The surface covered by the binder is a patch of strands and loops on a Rieske domain-containing protein from Streptomyces, where aromatic side chains lie among acidic and basic ones. The binder is a helical miniprotein of 63 residues, and it meets this patch with its first and third helices.

Target sequence: MTHPVDSAVAPSAQVPSVTLKLDDIPERTPHPVTIGRRALLLFRYGDWVYATAARCTHQGVELADGELSGSLLRCPWHGVKFDIRTGARVNQPNCRDLRTFRTEVEDDQVTVYDQAISAPKGATS

Starting binder: MNYAEMTDAEFSDMLQRATETYSGRELLAIPEAMGLDPAELSERNRDYYEQFVRIIRRRLRRA

This is the structural model for those sequences.
Amino acid sequence: MTHPVDSAVAPSAQVPSVTLKLDDIPERTPHPVTIGRRALLLFRYGDWVYATAARCTHQGVELADGELSGSLLRCPWHGVKFDIRTGARVNQPNCRDLRTFRTEVEDDQVTVYDQAISAPKGATS
Amino acid sequence: MNYAEMTDAEFSDMLQRATETYSGRELLAIPEAMGLDPAELSERNRDYYEQFVRIIRRRLRRA
């Protein structure tokens, strides 16, 4: 038996994740990735990588074709804007914030976790 | 500089701009100069801060 991996007591290692090379992520351009069946977008700003849900919270429109201006991603259908660093909705009070996901950039690699980060409180009320 | 009054977006933007402006050695001094205490940061800002530290470490390794 050549499968010695046991899953007992592996800290945080059980959160689904994907690892990519930082250099494979284009600057300031929505970059689709998946973790299992969860579709995400990555956004690279130099040494920084942010991760969001791939679909707009309003009607599930794909955000990969959205226009990115600074940190604001504009949904192509309704023009809803989200700050991709915090997920905060900027210009549509009745939409939920966009979910953002934890990333770690280390040694020229990015690990993206299927672990949502809490939205800023004021952005959803 | 009073980071305690910054929104999460302002804090994230500050760290990102710093990494775009300064070298790894210059960045190394910023946390102490600002008196940053990770225990006082929100969970989101602590994640940004930890990533900031990793960026510094990587740049010093490449210098």

All structures and effects here come from computation, and none from experiment. Each round makes one or more substitutions in the template, the best design so far, and compares the result with it.

In the starting design, the binder's Leu15 rests on the target's Trp48, while its Arg58 forms a salt bridge with the target's Asp47. Does p.Leu15Phe + p.Arg58Met reduce the predicted affinity? Yes, sharply, and the variant has no reliable docked position. Phenylalanine may crowd the tryptophan, and methionine cannot replace a charge pair, but either substitution could be responsible.

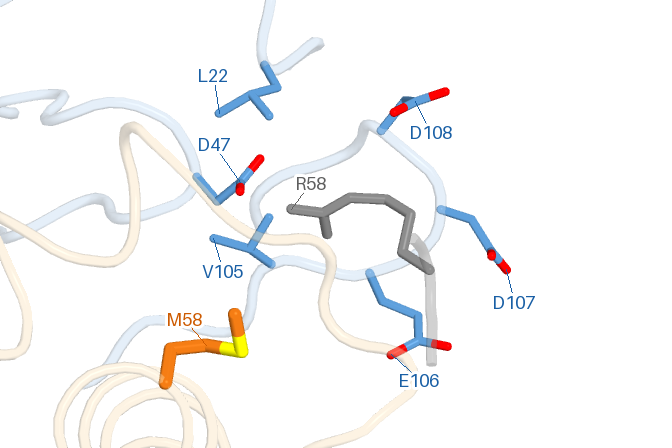
The p.Arg58Met substitution, overlaid on the template's pose near the target's Asp47, Glu106 and Asp107, with the old side chain gray, the new one orange and target residues blue. Throughout, dashed lines are the polar contacts of just the one model drawn; the text follows the consensus of the predictions, so the two can differ.

The binder's Asp13 lies against the target's Arg85 and pairs with its charge. The binder's Gln51 touches the target's Trp48 and Val105, and hydrogen bonds to that valine's backbone. Following p.Asp13Glu + p.Gln51Asn, how does the binder compare with the template? It is predicted to bind far worse, with its placement left uncertain. Both substitutions keep the chemical group and alter only its reach, so geometry may matter here, though their effects cannot be separated.

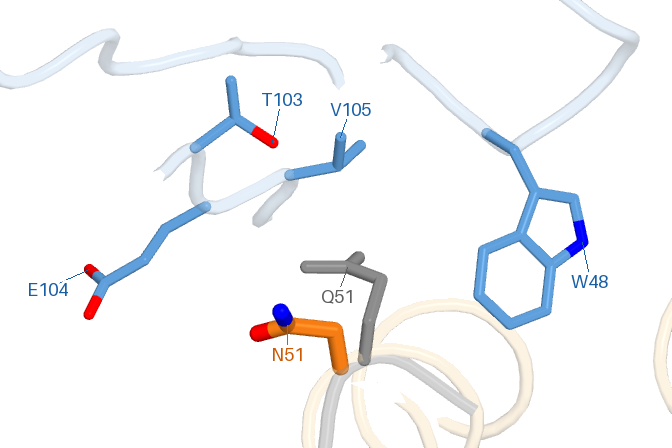
The p.Gln51Asn substitution, overlaid on the template's pose beside the target's Trp48 and Val105.

Pro31, in the binder's second helix, has no consistent contact with the target. If we introduce p.Pro31Arg, should we expect an improvement? No, expect a steep decline, with no dependable model of the complex. Contacts do not explain this, although the rigid proline might help shape the binder's own fold.

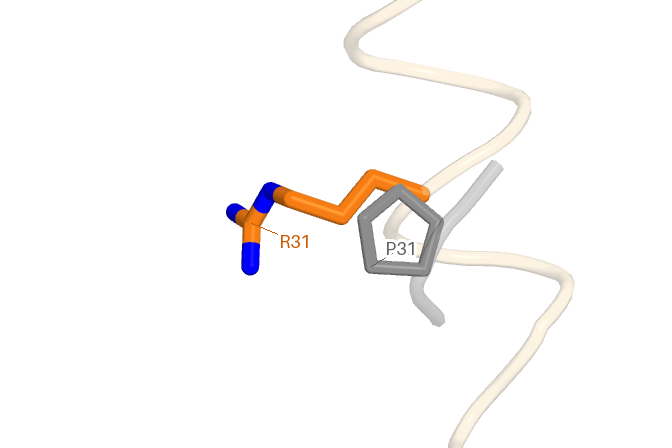
The p.Pro31Arg substitution, overlaid on the template's pose, with no target residue near enough to draw.

The binder's Thr19 both packs against the target's Trp48 and hydrogen bonds to it. Does p.Thr19Ile weaken the modelled binding? Yes, greatly, and the binder no longer docks convincingly. Isoleucine keeps threonine's branched shape but is larger and has no hydroxyl, which suggests that this spot beside the tryptophan needs a small polar partner.

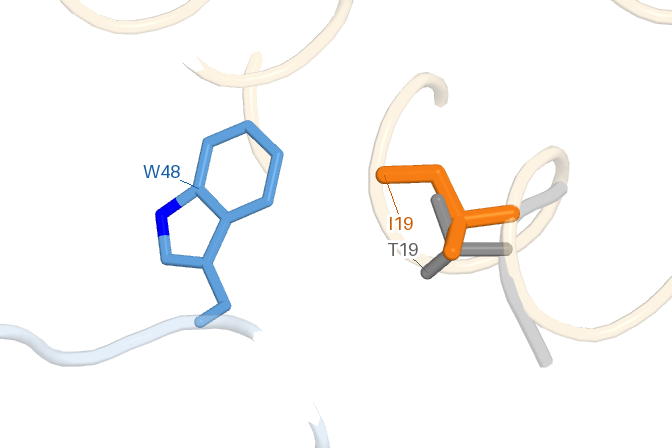
The p.Thr19Ile substitution beside the target's Trp48.

Asp8, in the binder's first helix, only grazes the target's Thr86. How does the binder compare with the template after p.Asp8Ile? Its computed binding is much poorer, and no clear pose emerges. So faint a contact hardly accounts for the loss. Aspartate often stabilizes the beginning of a helix, and isoleucine may remove that support.

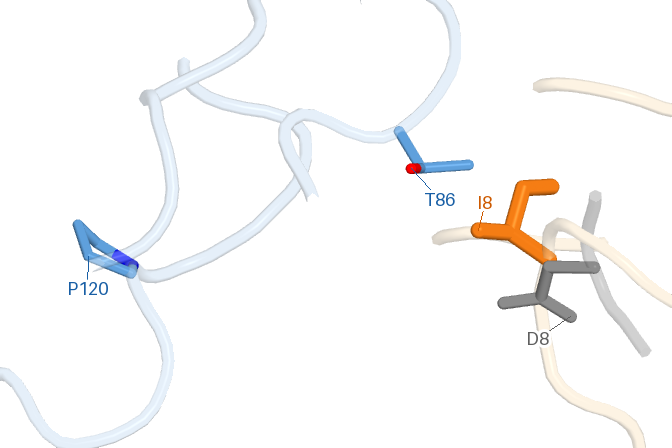
The p.Asp8Ile substitution near the target's Thr86 and Pro120.

Met1, at the binder's tip, makes no lasting contact with the target. Should we expect p.Met1Pro to help? No, expect no meaningful change. Proline stays clear of the target too. Elsewhere, the binder's Asp47 picks up a salt bridge to the target's Arg102, and the binder's Arg58 settles against the target's Asp107, but these bring no net gain. The starting design remains the template.

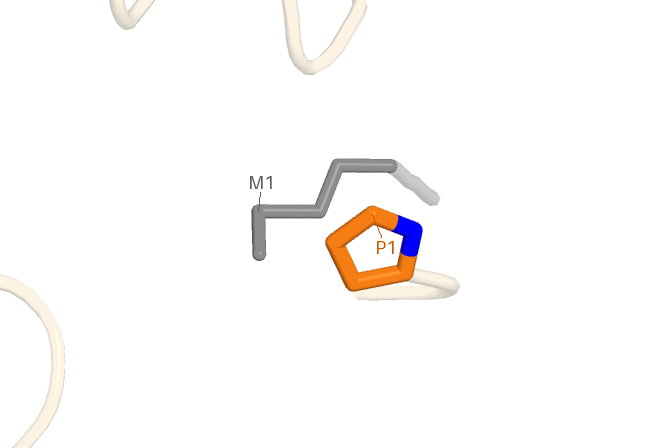
The p.Met1Pro substitution, with no target residue near enough to draw.

The binder's Gln51 sits against the target's Trp48 and bonds to the backbone of the target's Val105. Does p.Gln51Phe lower the predicted affinity? Yes, by a wide margin, leaving no trustworthy pose. A phenyl ring cannot make that hydrogen bond, and it may be too bulky for the space beside the tryptophan.

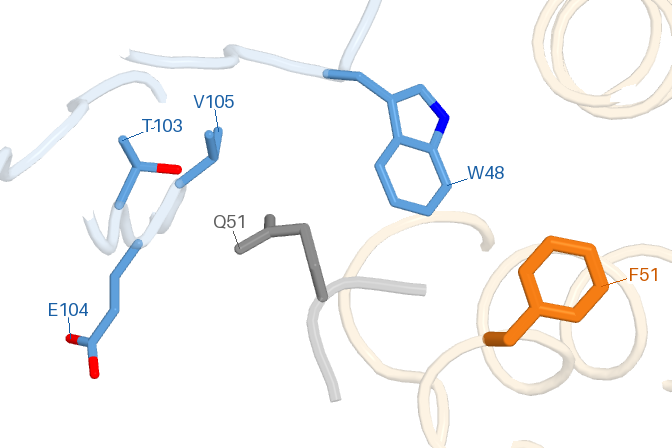
The p.Gln51Phe substitution, overlaid on the template's pose among the target's Trp48, Thr103, Glu104 and Val105.

The binder's Arg54 lies along the target's Glu104 and forms salt bridges with both it and the target's Glu106. Following p.Arg54Asp, how does binding compare with the template's? It is predicted to be far weaker, and the docking becomes uncertain. The likely reason is that a long, positive side chain gives way to a short, negative one, which the glutamates would repel.

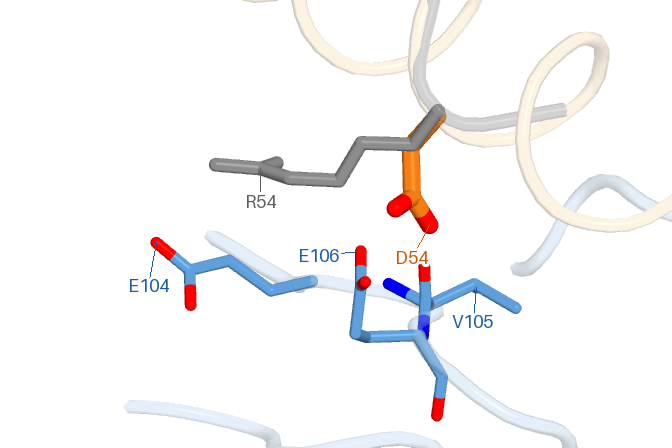
The p.Arg54Asp substitution, overlaid on the template's pose near the target's Glu104 and Glu106.

The binder's Gln16 packs against the target's Tyr45 and Trp48 and hydrogen bonds to its Tyr50, while the binder's Arg54 pairs with the target's glutamates. If we introduce p.Gln16Val + p.Arg54Asn, should the binder improve? No, expect a decline, again without a well-defined pose. Valine's side chain cannot hydrogen bond and asparagine carries no charge, so each plausibly gives up something useful. Neither can be blamed alone.

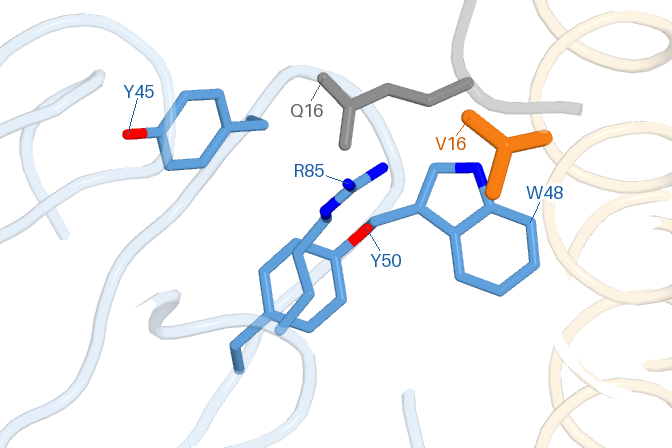
The p.Gln16Val substitution among the target's Tyr45, Trp48, Tyr50 and Arg85.

The binder's Glu40 sits in a loop with no regular target contact, and the binder's own Asp47, in the third helix, just brushes the target's Ile117. Does p.Glu40Arg + p.Asp47Tyr reduce the predicted affinity? No, it raises it greatly, and the variant becomes the template, carrying both substitutions forward.

Arg40 still makes no regular contact. Tyr47, however, packs against the target's Arg102 and Ile117 and hydrogen bonds with its Thr103, including the backbone. Tyrosine seems suited to this spot because its ring can cover the nonpolar parts of those side chains while its hydroxyl reaches a polar partner. That makes it the likelier contributor, but it is not tested alone, and the pair also makes the binder more positive opposite a partly acidic surface.

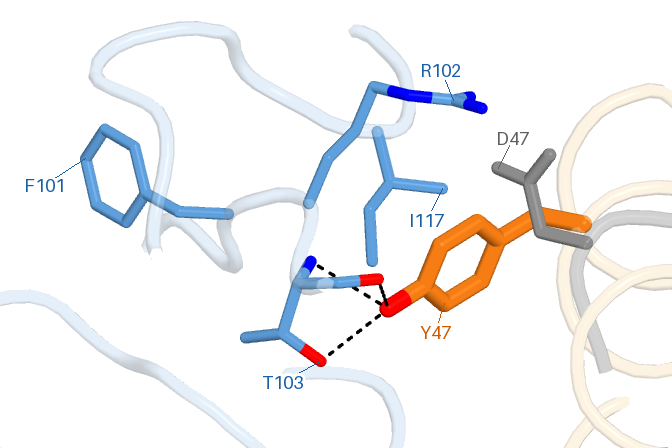
The p.Asp47Tyr substitution among the target's Phe101, Arg102, Thr103 and Ile117.

In this template, the binder's Leu15 and Ile55 both lean on the target's Trp48, and Ile55 also touches the target's Asp47. Where does p.Leu15Ile + p.Ile55Trp leave the binder relative to the template? It is predicted to bind far worse, with no settled position. Isoleucine branches closer to the backbone than leucine, and tryptophan is much larger than isoleucine, so either could spoil a close fit around the target's ring.

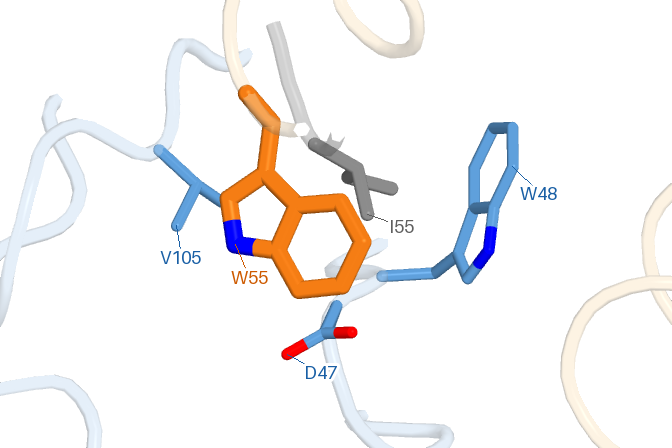
The p.Ile55Trp substitution, overlaid on the template's pose near the target's Asp47, Trp48 and Val105.

The binder's Gln51 and Phe52 also press on the target's Trp48, and Gln51 now bonds to the backbone of the target's Thr103. Should we expect a gain from p.Gln51Leu + p.Phe52Lys? No, expect a large loss, and no reliable pose. Leucine removes a polar group, while lysine puts a charge where an aromatic ring was packing. Both are plausible causes.

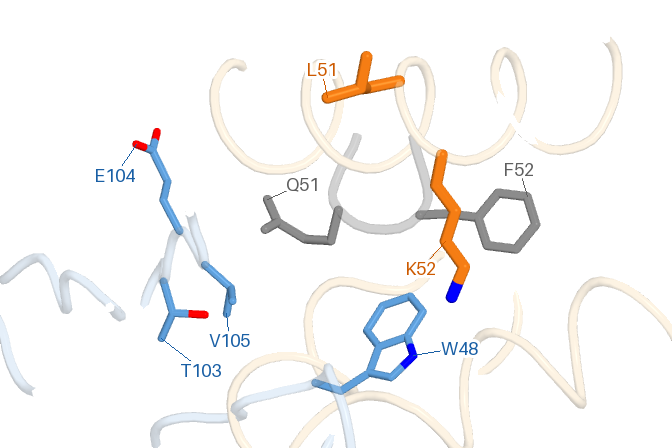
The p.Gln51Leu + p.Phe52Lys substitutions, overlaid on the template's pose near the target's Trp48 and Thr103.

The binder's Arg59 forms a salt bridge with the target's Asp47. Does p.Arg59Asn cost the binder any predicted affinity? Yes, a great deal, and its placement becomes doubtful. Asparagine has neither arginine's charge nor its length, which suggests that this salt bridge helps hold the third helix in place.

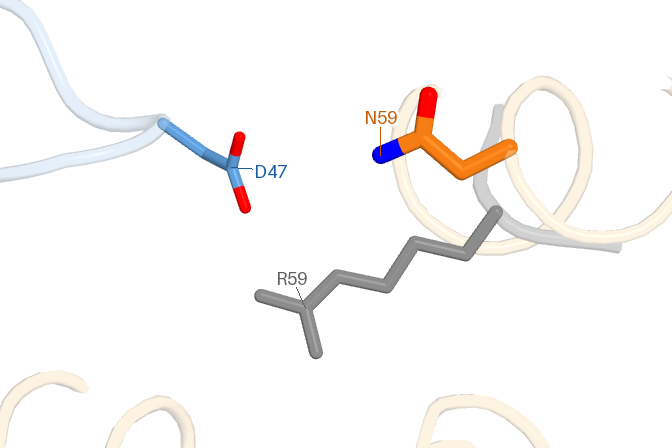
The p.Arg59Asn substitution, overlaid on the template's pose beside the target's Asp47.

The binder's Gln51 touches the target's Trp48 and the backbone of its Thr103. Following p.Gln51Asn alone, how does the binder compare with the template? It is predicted to bind comparably, so the template stays. Asn51 keeps both the packing and the backbone hydrogen bond, so a shorter amide apparently serves here. This raises suspicion of p.Asp13Glu in the earlier pairing, but that round uses a different template and cannot settle the matter.

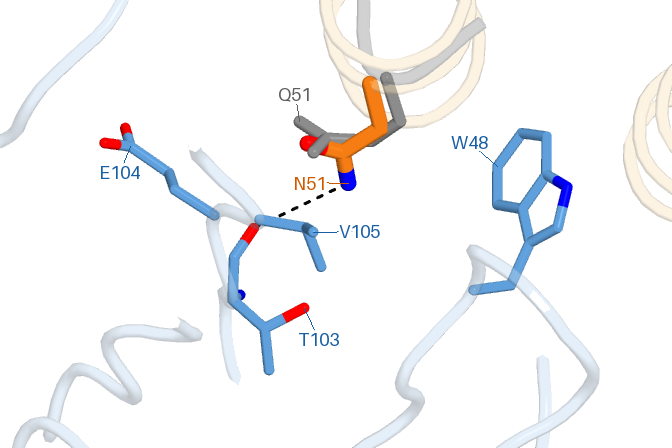
The p.Gln51Asn substitution among the target's Trp48, Thr103, Glu104 and Val105.

The binder's Asp13 pairs with the target's Arg85. The binder's Arg44 packs on the target's Thr86 and Ile117, and hydrogen bonds to its Thr100 and the backbone of Thr86. If we introduce p.Asp13Ser + p.Arg44Lys, should we expect better binding? No, expect about the same, and neither substitution is kept.

Ser13 only skims Arg85, though the binder's Ser12 now packs against it. Lys44 retains the backbone bond and the Ile117 contact while giving up the rest. The Asp13 salt bridge and the bond to Thr100 thus look dispensable in this setting, perhaps because other contacts compensate.

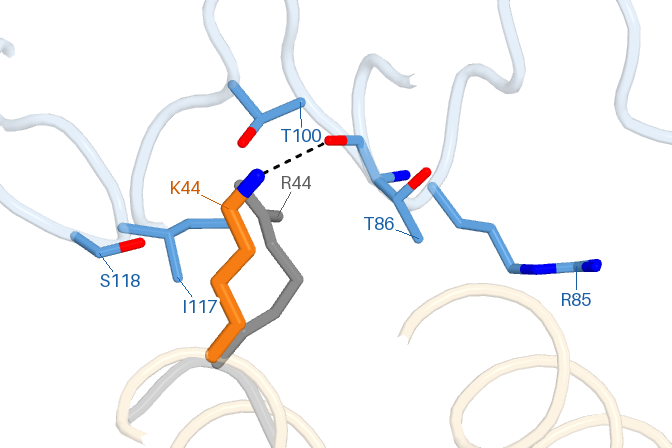
The p.Arg44Lys substitution near the target's Thr86, Thr100 and Ile117.

In the template, the binder's Ser12 makes only glancing contact with the target's Arg85. Does p.Ser12Val reduce the computed affinity? No, it raises it, and Val12 joins Arg40 and Tyr47 in the new template. The valine packs against the target's Tyr50 and Arg85. Its methyl groups probably fill space that serine leaves open, meeting the aromatic ring and the nonpolar stem of the arginine. As a lone substitution, it can take the credit.

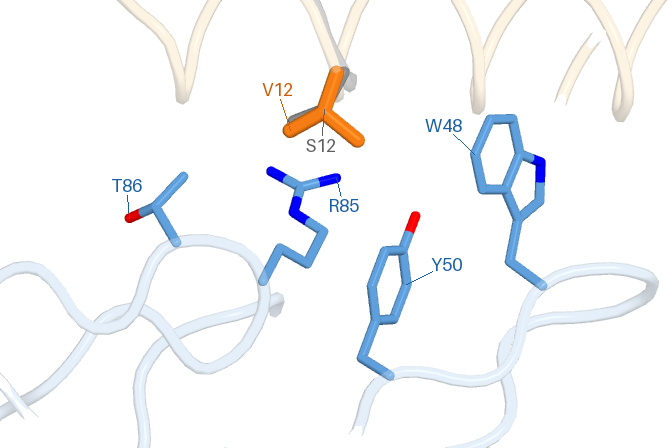
The p.Ser12Val substitution near the target's Trp48, Tyr50, Arg85 and Thr86.

The binder's Tyr48 hydrogen bonds to the backbone of the target's Arg85. After p.Tyr48Phe, how does the binder measure up to the template? Its predicted binding is similar, and the tyrosine stays. Phe48 has no hydroxyl for that bond and packs on the target's Thr86 instead, while the binder's Arg44 loses its bond to the target's Thr100. The new packing may offset these losses.

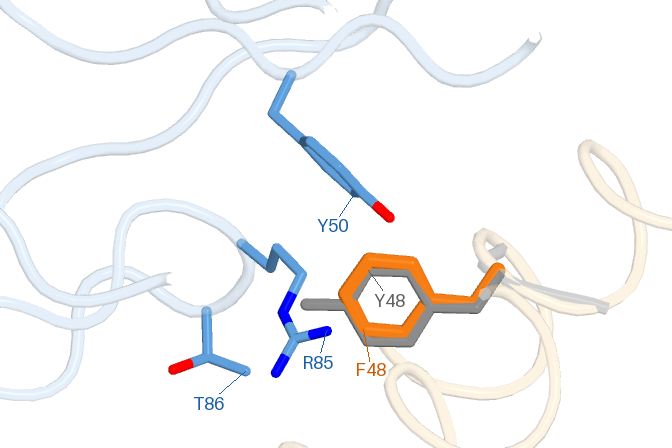
The p.Tyr48Phe substitution near the target's Tyr50, Arg85 and Thr86.

The binder's Gln16 packs on the target's Tyr45 and Trp48 and hydrogen bonds to its Tyr50 and Arg85. The binder's Glu50 has only a light touch on the target's Arg102. Should we expect p.Gln16Asp + p.Glu50Gly to improve the binder? No, expect a large decline.

Asp16 keeps the Trp48 and Tyr50 interactions and gains packing and a salt bridge with Arg85, but it loses Tyr45. Gly50 has no steady contact. Elsewhere, the binder's Gln51 gains a bond to the target's Thr103 backbone, and the binder's Arg44 stops packing on the target's Thr86. These mixed changes do not clearly explain the drop. The lost aromatic contact may matter, or glycine may loosen the third helix.

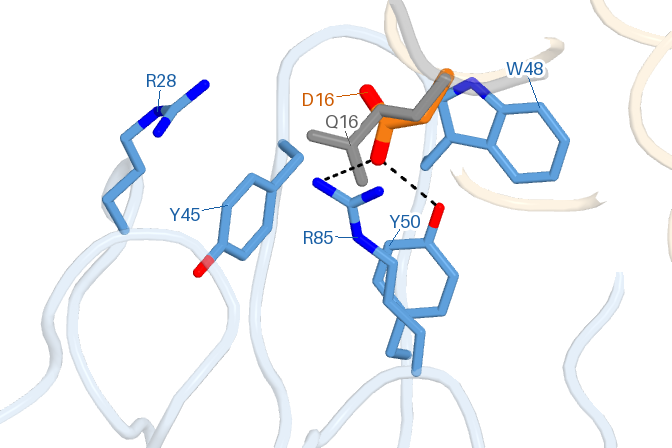
The p.Gln16Asp substitution among the target's Tyr45, Trp48, Tyr50 and Arg85.

The best design overall carries p.Ser12Val + p.Glu40Arg + p.Asp47Tyr. It is predicted to bind far better than the starting design, and its interface is modelled with confidence.

Final binder: MNYAEMTDAEFVDMLQRATETYSGRELLAIPEAMGLDPARLSERNRYYYEQFVRIIRRRLRRA

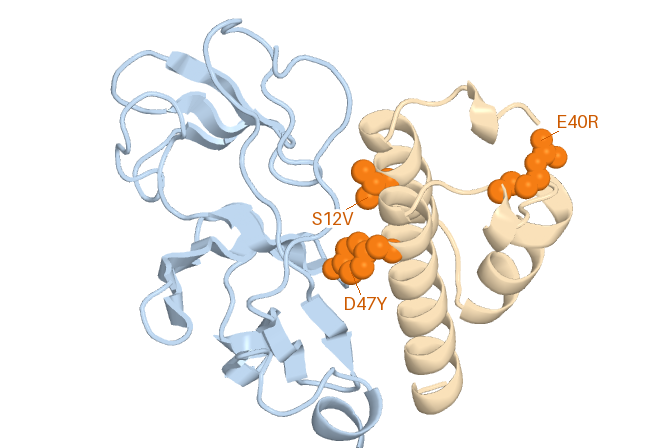
The whole final complex, with the target pale blue, the binder pale orange and the side chains that differ from the start as orange spheres.

What does this target want from a binder? The predictions favor a close fit around its Trp48, supplied by the binder's Leu15, Gln16, Thr19, Gln51, Phe52 and Ile55. That means keeping the nonpolar shapes at 15, 52 and 55 and the glutamine at 16, although these are tested only in pairs. Position 19 appears to need a small hydrogen-bonding side chain, and position 51 an amide, with either length serving once Arg40 and Tyr47 are present.

The predictions also favor long, positive side chains along the third helix, especially Arg54 facing the target's Glu104 and Glu106, and Arg59 facing the target's Asp47. The gains come where the starting binder hardly reaches the surface: a compact nonpolar residue at 12 against the target's Tyr50 and Arg85, and a tyrosine at 47, introduced together with Arg40, against its Arg102, Thr103 and Ile117. Lysine at 44 with serine at 13 is tolerated, as is phenylalanine at 48.

The changes to avoid, on these predictions, are extra bulk beside the target's Trp48, loss of positive charge opposite its acidic residues, and probably glycine within the third helix. Binder residues such as Asp8 and Pro31 also call for caution, since they can matter even with little or no target contact.